# Substitutions in a nanobody against Nod factor export ATP-binding protein I

The starting design is a 112-residue nanobody, modelled against a largely helical face of the bacterial Nod factor export ATP-binding protein I.

Target: MDVVVGKNLTKYYKKFKALDSANFEIKEGECFGFLGPNGAGKTTIMGMIYGFITLSEGEIKIFGIKIDEKTLPKLKRRIGVIPQDNNLDPDLNVLENLIVYARYFDISKNEAIRRAKELLKFVKLEEWSKINVRKLSGGMQRKLIFARGLINDPDIIILDEPTTGLDPRSRRQIWDKIEVLKHSGKTLILTTHYMEEAEKLCDRLAIMDKGKILIIDTPQNLSIKFGGNLEHVYLNMTEG

Starting nanobody: EVQLVESGGGLVQAGGSLRLSCVASGIDLIQSLLAWYRQPPGNERDWVATIVIVLRVYADSVKGRFTVSRDNAKNTLYLQMNSLEPEDTATYYCWDSNNRIWGQGTLVTVSS

Backbone model:
Amino acid sequence: MDVVVGKNLTKYYKKFKALDSANFEIKEGECFGFLGPNGAGKTTIMGMIYGFITLSEGEIKIFGIKIDEKTLPKLKRRIGVIPQDNNLDPDLNVLENLIVYARYFDISKNEAIRRAKELLKFVKLEEWSKINVRKLSGGMQRKLIFARGLINDPDIIILDEPTTGLDPRSRRQIWDKIEVLKHSGKTLILTTHYMEEAEKLCDRLAIMDKGKILIIDTPQNLSIKFGGNLEHVYLNMTEG
Amino acid sequence: EVQLVESGGGLVQAGGSLRLSCVASGIDLIQSLLAWYRQPPGNERDWVATIVIVLRVYADSVKGRFTVSRDNAKNTLYLQMNSLEPEDTATYYCWDSNNRIWGQGTLVTVSS
């Protein structure tokens, strides 16, 4: 069953065409990746999916429901977002960042505390609960953002360049947690410009360049079709 | 020693409720993907529900009737089964993905 469907998605910023007639479908329970260089349109598509960016043309359906200003609030309650940017509240401690965020999902205070404590244990930040987030390393902040994206028990988990800028140890730790989520039966939508990340984590990939989706297939089929590994496919498909 | 032990099965009338328990030994429940499966008589083992931290996923056949939960202090996984139907009759197993182990199972029989 398709849980996200984009048809003829187009976005202009003045004369710049950030997204050019993109078409895709994302199946329930899969990890679907958008792979491409920076500027390829990945952030634009992700912004359209969680309603941050408006379409110029086309439509998006989530759970068979067209996204518009009336449907979006209910759809957002079923979506978890792990953004690329650090948007933690710097005035709150580790635990407070999770609990305050949970309020947007009609989660009771007691349930929010319970979930937050479990999530902090999962990402190994429980001993840091009362520490202000400004004192966390970049890798620790990434783990906190990861945990926060799960607090509403979403049906779709969006991971926007989840390991960009991390050292190798921190990146591996995040990949290990994504692998756990991948096997949960939730639907994951991942953006990346790292071929290794896409190949390791994604069930299917859309290769993007210059606002266009060039091809959608499994990493294995892409390798077979082009007689190489995913890096070879990517370099042959993109202008570079 | 890693072990899963199910309990709480029994005979129940259609429309009734039953709560299954799965006590885990040597398993970090927070770090694990845990699941309930069931095997109806003479049939293959079917997935029922999965729990990973705060995340819960259910098979379509049990959505709205079954609830999976976890008590970390007791190192125990639960399956609350409500509005039971004769088709829910099966041996129920818990499963841990990290160690790839099953419990011994607990039989649930739903009479009409």

Residues are numbered sequentially along each chain, without an antibody scheme. In the nanobody's CDR1 loop, Ile30 and Gln31 meet target Lys121 and Phe122. In CDR2, Ile53 and Val54 lie along the same helix, while Leu55, Arg56 and Val57 reach the target loops bearing Asp153 and Lys186. Framework residues Arg70 and Asn72 make polar contacts with target Glu118.

All structures and binding outcomes here are computer predictions, not measurements.

## 1. Gln31→Met

Nanobody Gln31 hydrogen-bonds to target Lys177 and the backbone of Lys121 and Phe122, and also rests against Phe122. What happens when methionine replaces it?

Predicted binding is greatly reduced, and the starting nanobody remains the working design. The variant cannot be placed reliably on the target. Methionine has similar reach but no amide, so the loss of hydrogen bonds is the likely cause.

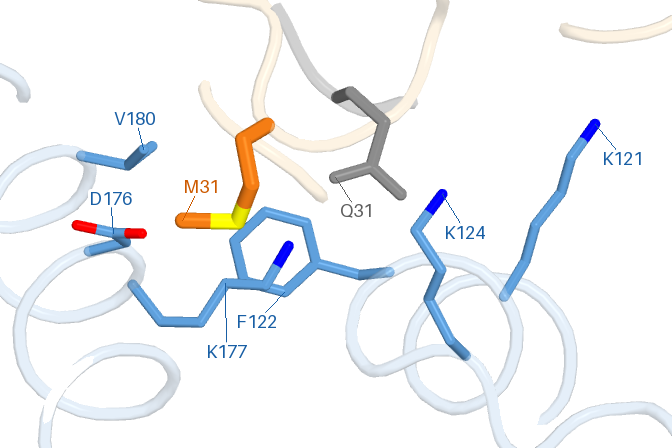
Gln31→Met, laid onto the earlier pose, shows the old side chain in gray, the new in orange, and target residues including Lys121, Phe122 and Lys177 in blue. Each close-up shows one of several predicted models, with close polar atoms joined by dashes; the text counts only contacts that most of the models share.

## 2. Asn98→Gln

Asn98, in the nanobody's CDR3, makes no consistent contact with the target. What does lengthening it by one carbon do?

The design is predicted to bind better, and Gln98 is carried forward. It has no steady partner on the target either, so the contacts do not explain the gain.

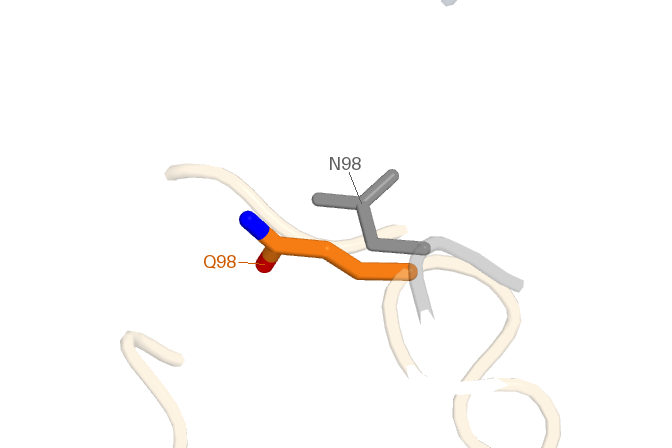
Asn98→Gln is shown with no target residue near enough to draw.

## 3. Ile53→Lys

In the working design, Ile53 lies against target Leu119 and Phe122. How does a long, positively charged lysine fare here?

Predicted binding falls sharply, so isoleucine stays. No dependable bound arrangement emerges. These hydrophobic neighbours probably offer a charged group little to replace the water it would shed on binding.

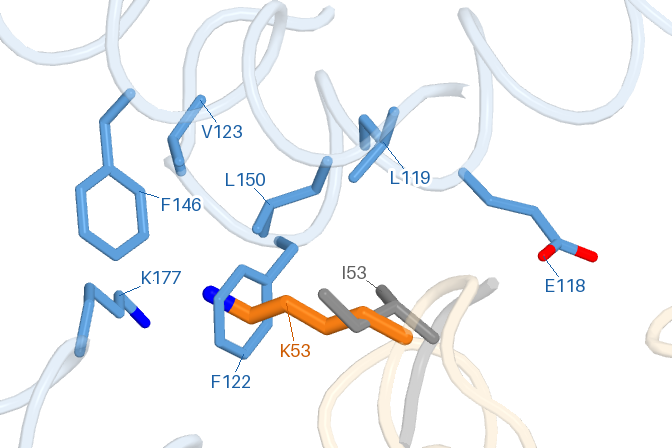
Ile53→Lys is laid onto the earlier pose, near target Glu118, Leu119, Phe122 and Leu150.

## 4. Gln31→Leu

Nanobody Gln31 still touches target Phe122 and bonds to Lys177 and the backbone of Lys121 and Phe122. What follows from a branched, nonpolar leucine?

This design is predicted to bind far worse and is set aside. Its position on the target is uncertain. Like methionine, leucine cannot reproduce the amide's hydrogen bonds, which suggests that they help anchor CDR1.

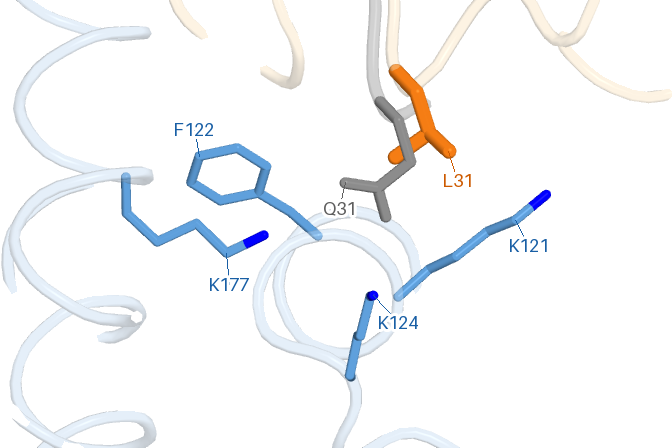
Gln31→Leu appears beside target Lys121, Phe122, Lys124 and Lys177.

## 5. Leu55→Ile

Leu55 of CDR2 sits against target Asp153 and Lys186. What is the effect of isoleucine, which has the same atoms differently arranged?

The reduction in predicted binding is large, and Leu55 is retained. There is no trustworthy complex to inspect, but shape may be the reason: isoleucine branches nearer the backbone and may fit this space poorly.

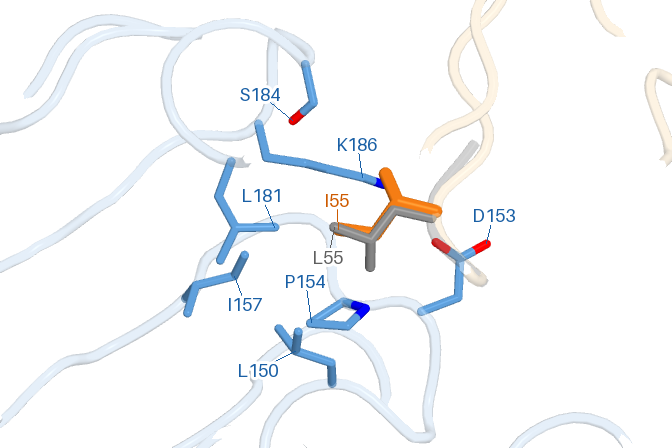
Leu55→Ile is drawn among target Leu150, Asp153, Pro154, Ile157 and Lys186.

## 6. Ser97→His

Ser97 of CDR3 has no stable contact with the target. How does the design respond to a histidine ring here?

Predicted binding is improved, and His97 joins Gln98 in the working design. The new side chain touches target His183. Its greater reach probably extends the interface across a gap that serine cannot span.

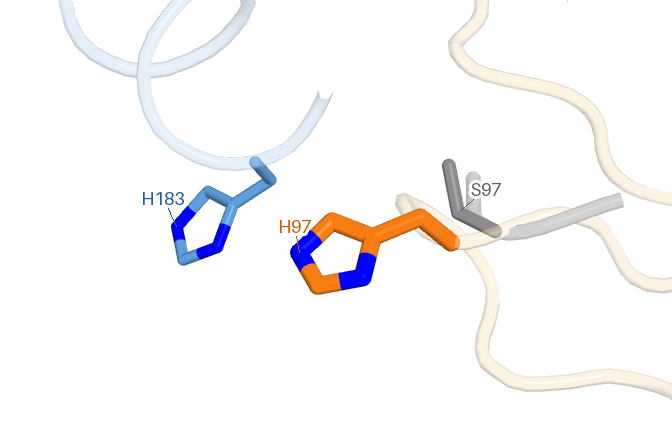
Ser97→His is shown with target His183.

## 7. Ile30→Leu

Nanobody Ile30 contacts Glu118, Lys121 and Phe122 along a target helix. What comes of moving its branch point outward with leucine?

The variant is predicted to bind worse, so Ile30 stays. Leu30 keeps target Glu118 and Lys121 but loses Phe122. That missing contact with the aromatic residue plausibly accounts for the decline.

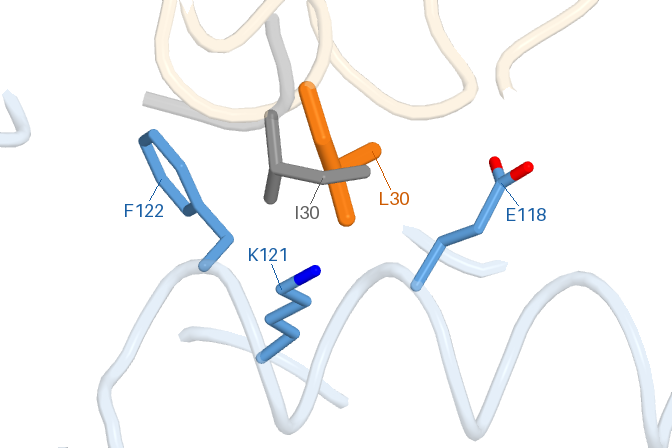
Ile30→Leu is seen alongside target Glu118, Lys121 and Phe122.

## 8. Leu55→Phe

Nanobody Leu55 leans on target Asp153 and Lys186. How does a larger, aromatic phenylalanine compare?

Predicted binding is much reduced, and the substitution is dropped. The nanobody has no convincing placement, perhaps because the rigid ring crowds the site. Together with isoleucine, this suggests that hydrophobicity alone is insufficient and leucine's shape matters.

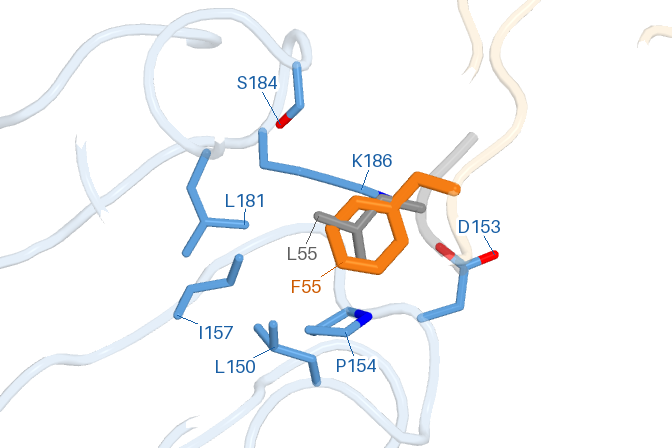
Leu55→Phe is pictured with target Asp153, Pro154, Leu181 and Lys186.

## 9. Ile53→Trp

Ile53 of the working design now touches target Phe122. What happens with tryptophan, the largest side chain?

The design is predicted to bind far worse and is not kept. Yet Trp53 reaches target Phe122, Leu150, Lys177, Val180 and Leu181, and nanobody Val54 gains target Leu150. Meanwhile, nanobody Gln31 no longer nestles against target Phe122. The bulky ring may disturb the neighbouring fit, so extra contacts need not mean a better interface.

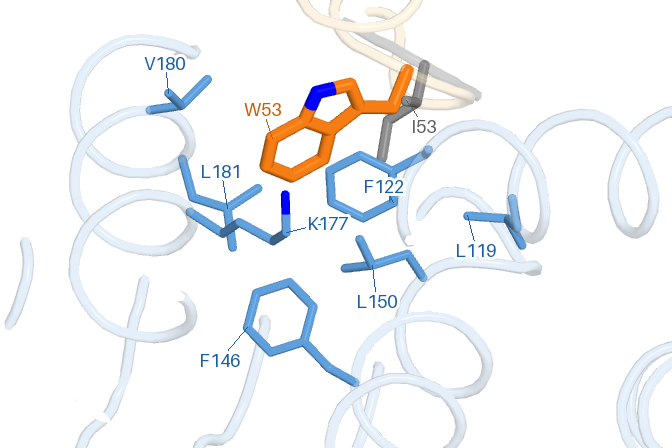
Ile53→Trp is displayed among target Phe122, Leu150, Lys177, Val180 and Leu181.

## 10. Val52→Met

Val52 of CDR2 only grazes target Val180 and Ser184. What does a longer, flexible methionine do?

Predicted binding is reduced, and valine remains. Met52 contacts target Phe122, Val180 and Leu181, while nanobody Leu33 picks up target Val180. These gains do not explain the result, though crowding or the cost of immobilising methionine could contribute.

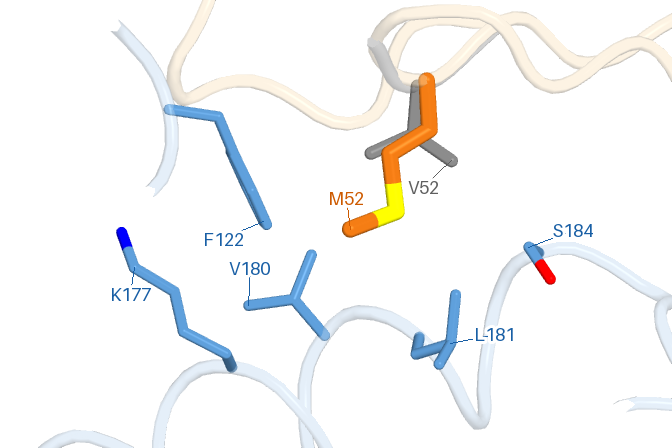
Val52→Met is shown near target Phe122, Val180, Leu181 and Ser184.

## 11. Ile53→Val

Nanobody Ile53 still rests on target Phe122. What follows from shortening it by one carbon to valine?

Predicted binding improves, and Val53 enters the working design with His97 and Gln98. It touches target Glu118, Leu119 and Phe122. Nanobody Leu33 also gains target Val180, and nanobody Val52 gains target Phe122. A compact nonpolar residue seems to let the surfaces settle together, consistent with the poor showing of charged lysine and bulky tryptophan.

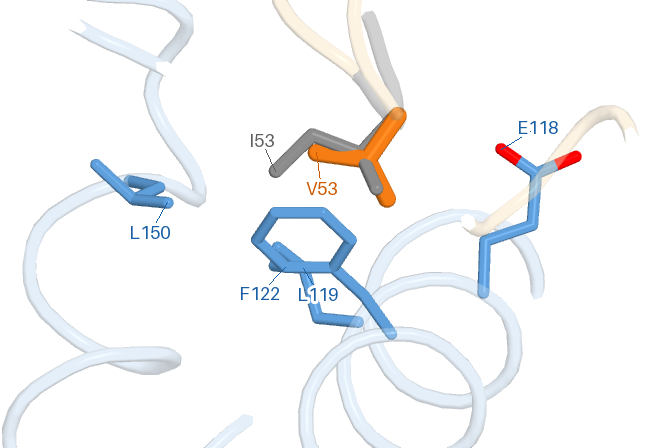
Ile53→Val is drawn with target Glu118, Leu119, Phe122 and Leu150.

## 12. Gln31→Leu

Nanobody Gln31 now bonds to target Lys177 and the Lys121 backbone while touching Phe122. How does leucine fare with Val53 and His97 in the nanobody?

It is again predicted to bind worse, though by less than in design 4, and Gln31 stays. Leu31 touches only target Lys121, which also forms a new salt bridge with nanobody Asp28. Nanobody Val52 trades target Phe122 and Ser184 for Val180, and nanobody Asp60 approaches the like-charged target Glu28. The added contacts apparently cannot offset the lost hydrogen bonds.

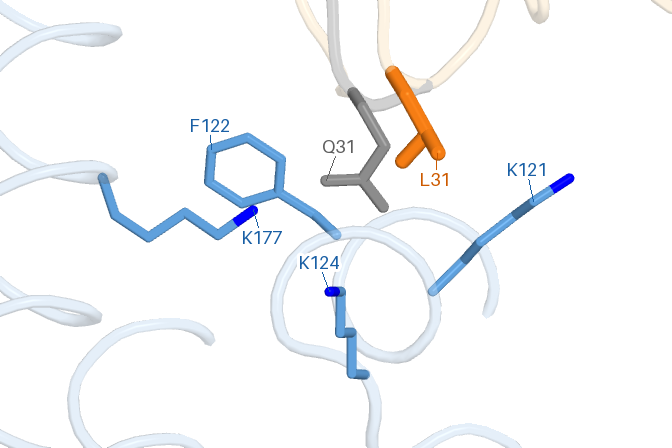
Gln31→Leu is viewed with target Lys121, Phe122, Lys124 and Lys177.

## 13. Gln31→Val

The working design's Gln31 links target Lys177 to the Lys121 backbone and lies against Phe122. What is the effect of the smaller valine?

Predicted binding is reduced, so glutamine is kept. Val31 touches target Lys121 and Phe122 without hydrogen bonding. The surrounding changes of design 12 recur, and nanobody Leu55 also loses target Asp153. Since every nonpolar replacement falls short, even one that preserves contact with target Phe122, the amide is probably what matters.

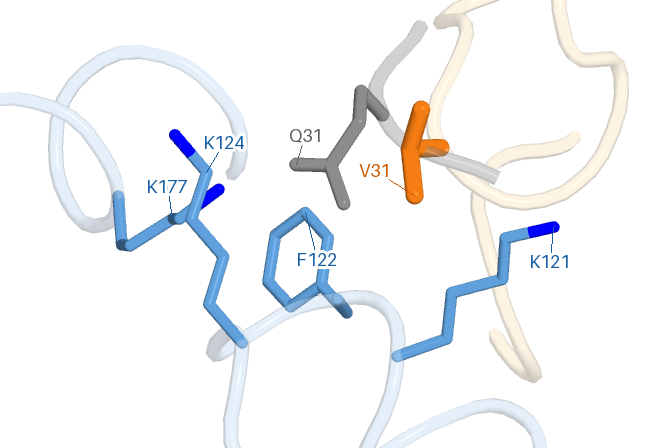
Gln31→Val appears with target Lys121, Phe122, Lys124 and Lys177.

## 14. Val57→Asn

Val57 of CDR2 sits against target Lys186. What happens when polar asparagine takes its place?

Predicted binding is essentially unchanged, and the working design keeps valine. Asn57 hydrogen-bonds to the backbone of target Ser184 and Gly185 instead of touching Lys186, while nanobody Thr50 and Val52 lose target Ser184. The gains and losses may roughly cancel.

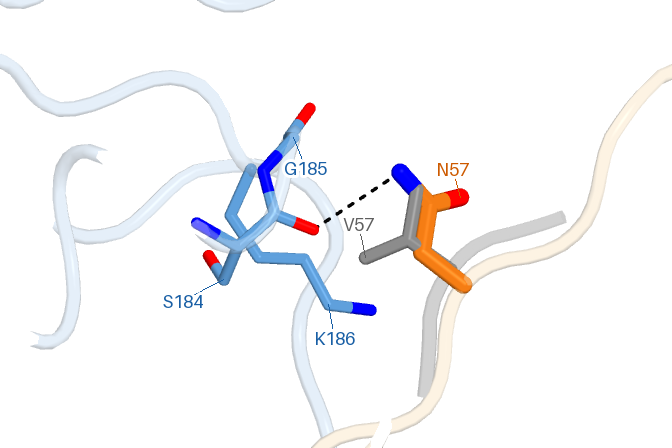
Val57→Asn is shown beside target Ser184, Gly185 and Lys186.

## What this target wants from a binder

The best design overall carries Ile53→Val, Ser97→His and Asn98→Gln. It is predicted to bind far better than the start, with a confidently modelled interface.

Final nanobody: EVQLVESGGGLVQAGGSLRLSCVASGIDLIQSLLAWYRQPPGNERDWVATIVVVLRVYADSVKGRFTVSRDNAKNTLYLQMNSLEPEDTATYYCWDHQNRIWGQGTLVTVSS

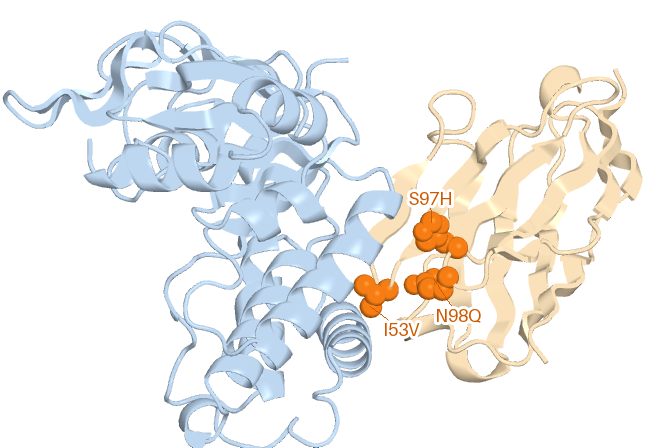
The final complex shows the target in pale blue and the nanobody in pale orange, with the substituted side chains as orange spheres.

The predictions favor closely fitted nonpolar side chains around target Phe122: isoleucine at nanobody position 30 and valine at 52 and 53. Beside them, they favor glutamine at 31, whose amide bonds to target Lys177 and the Lys121 backbone. Leucine is preferred at 55, against target Asp153 and Lys186, and histidine at 97 adds contact with target His183. Glutamine at 98 helps without an evident contact, and position 57 accepts valine or asparagine.

The modelled interface also includes nanobody Arg70 and Asn72 pairing with target Glu118, backbone hydrogen bonds from nanobody Arg56 to target Asp153 and Lys186, and close contacts from nanobody Leu33, Thr50 and Val54. These positions are untested.

The predictions argue against nonpolar replacements at 31, lysine or great bulk at 53, and larger residues at 52 or 55. They also caution against treating leucine and isoleucine as interchangeable at 30 or 55, or judging a design by its number of contacts.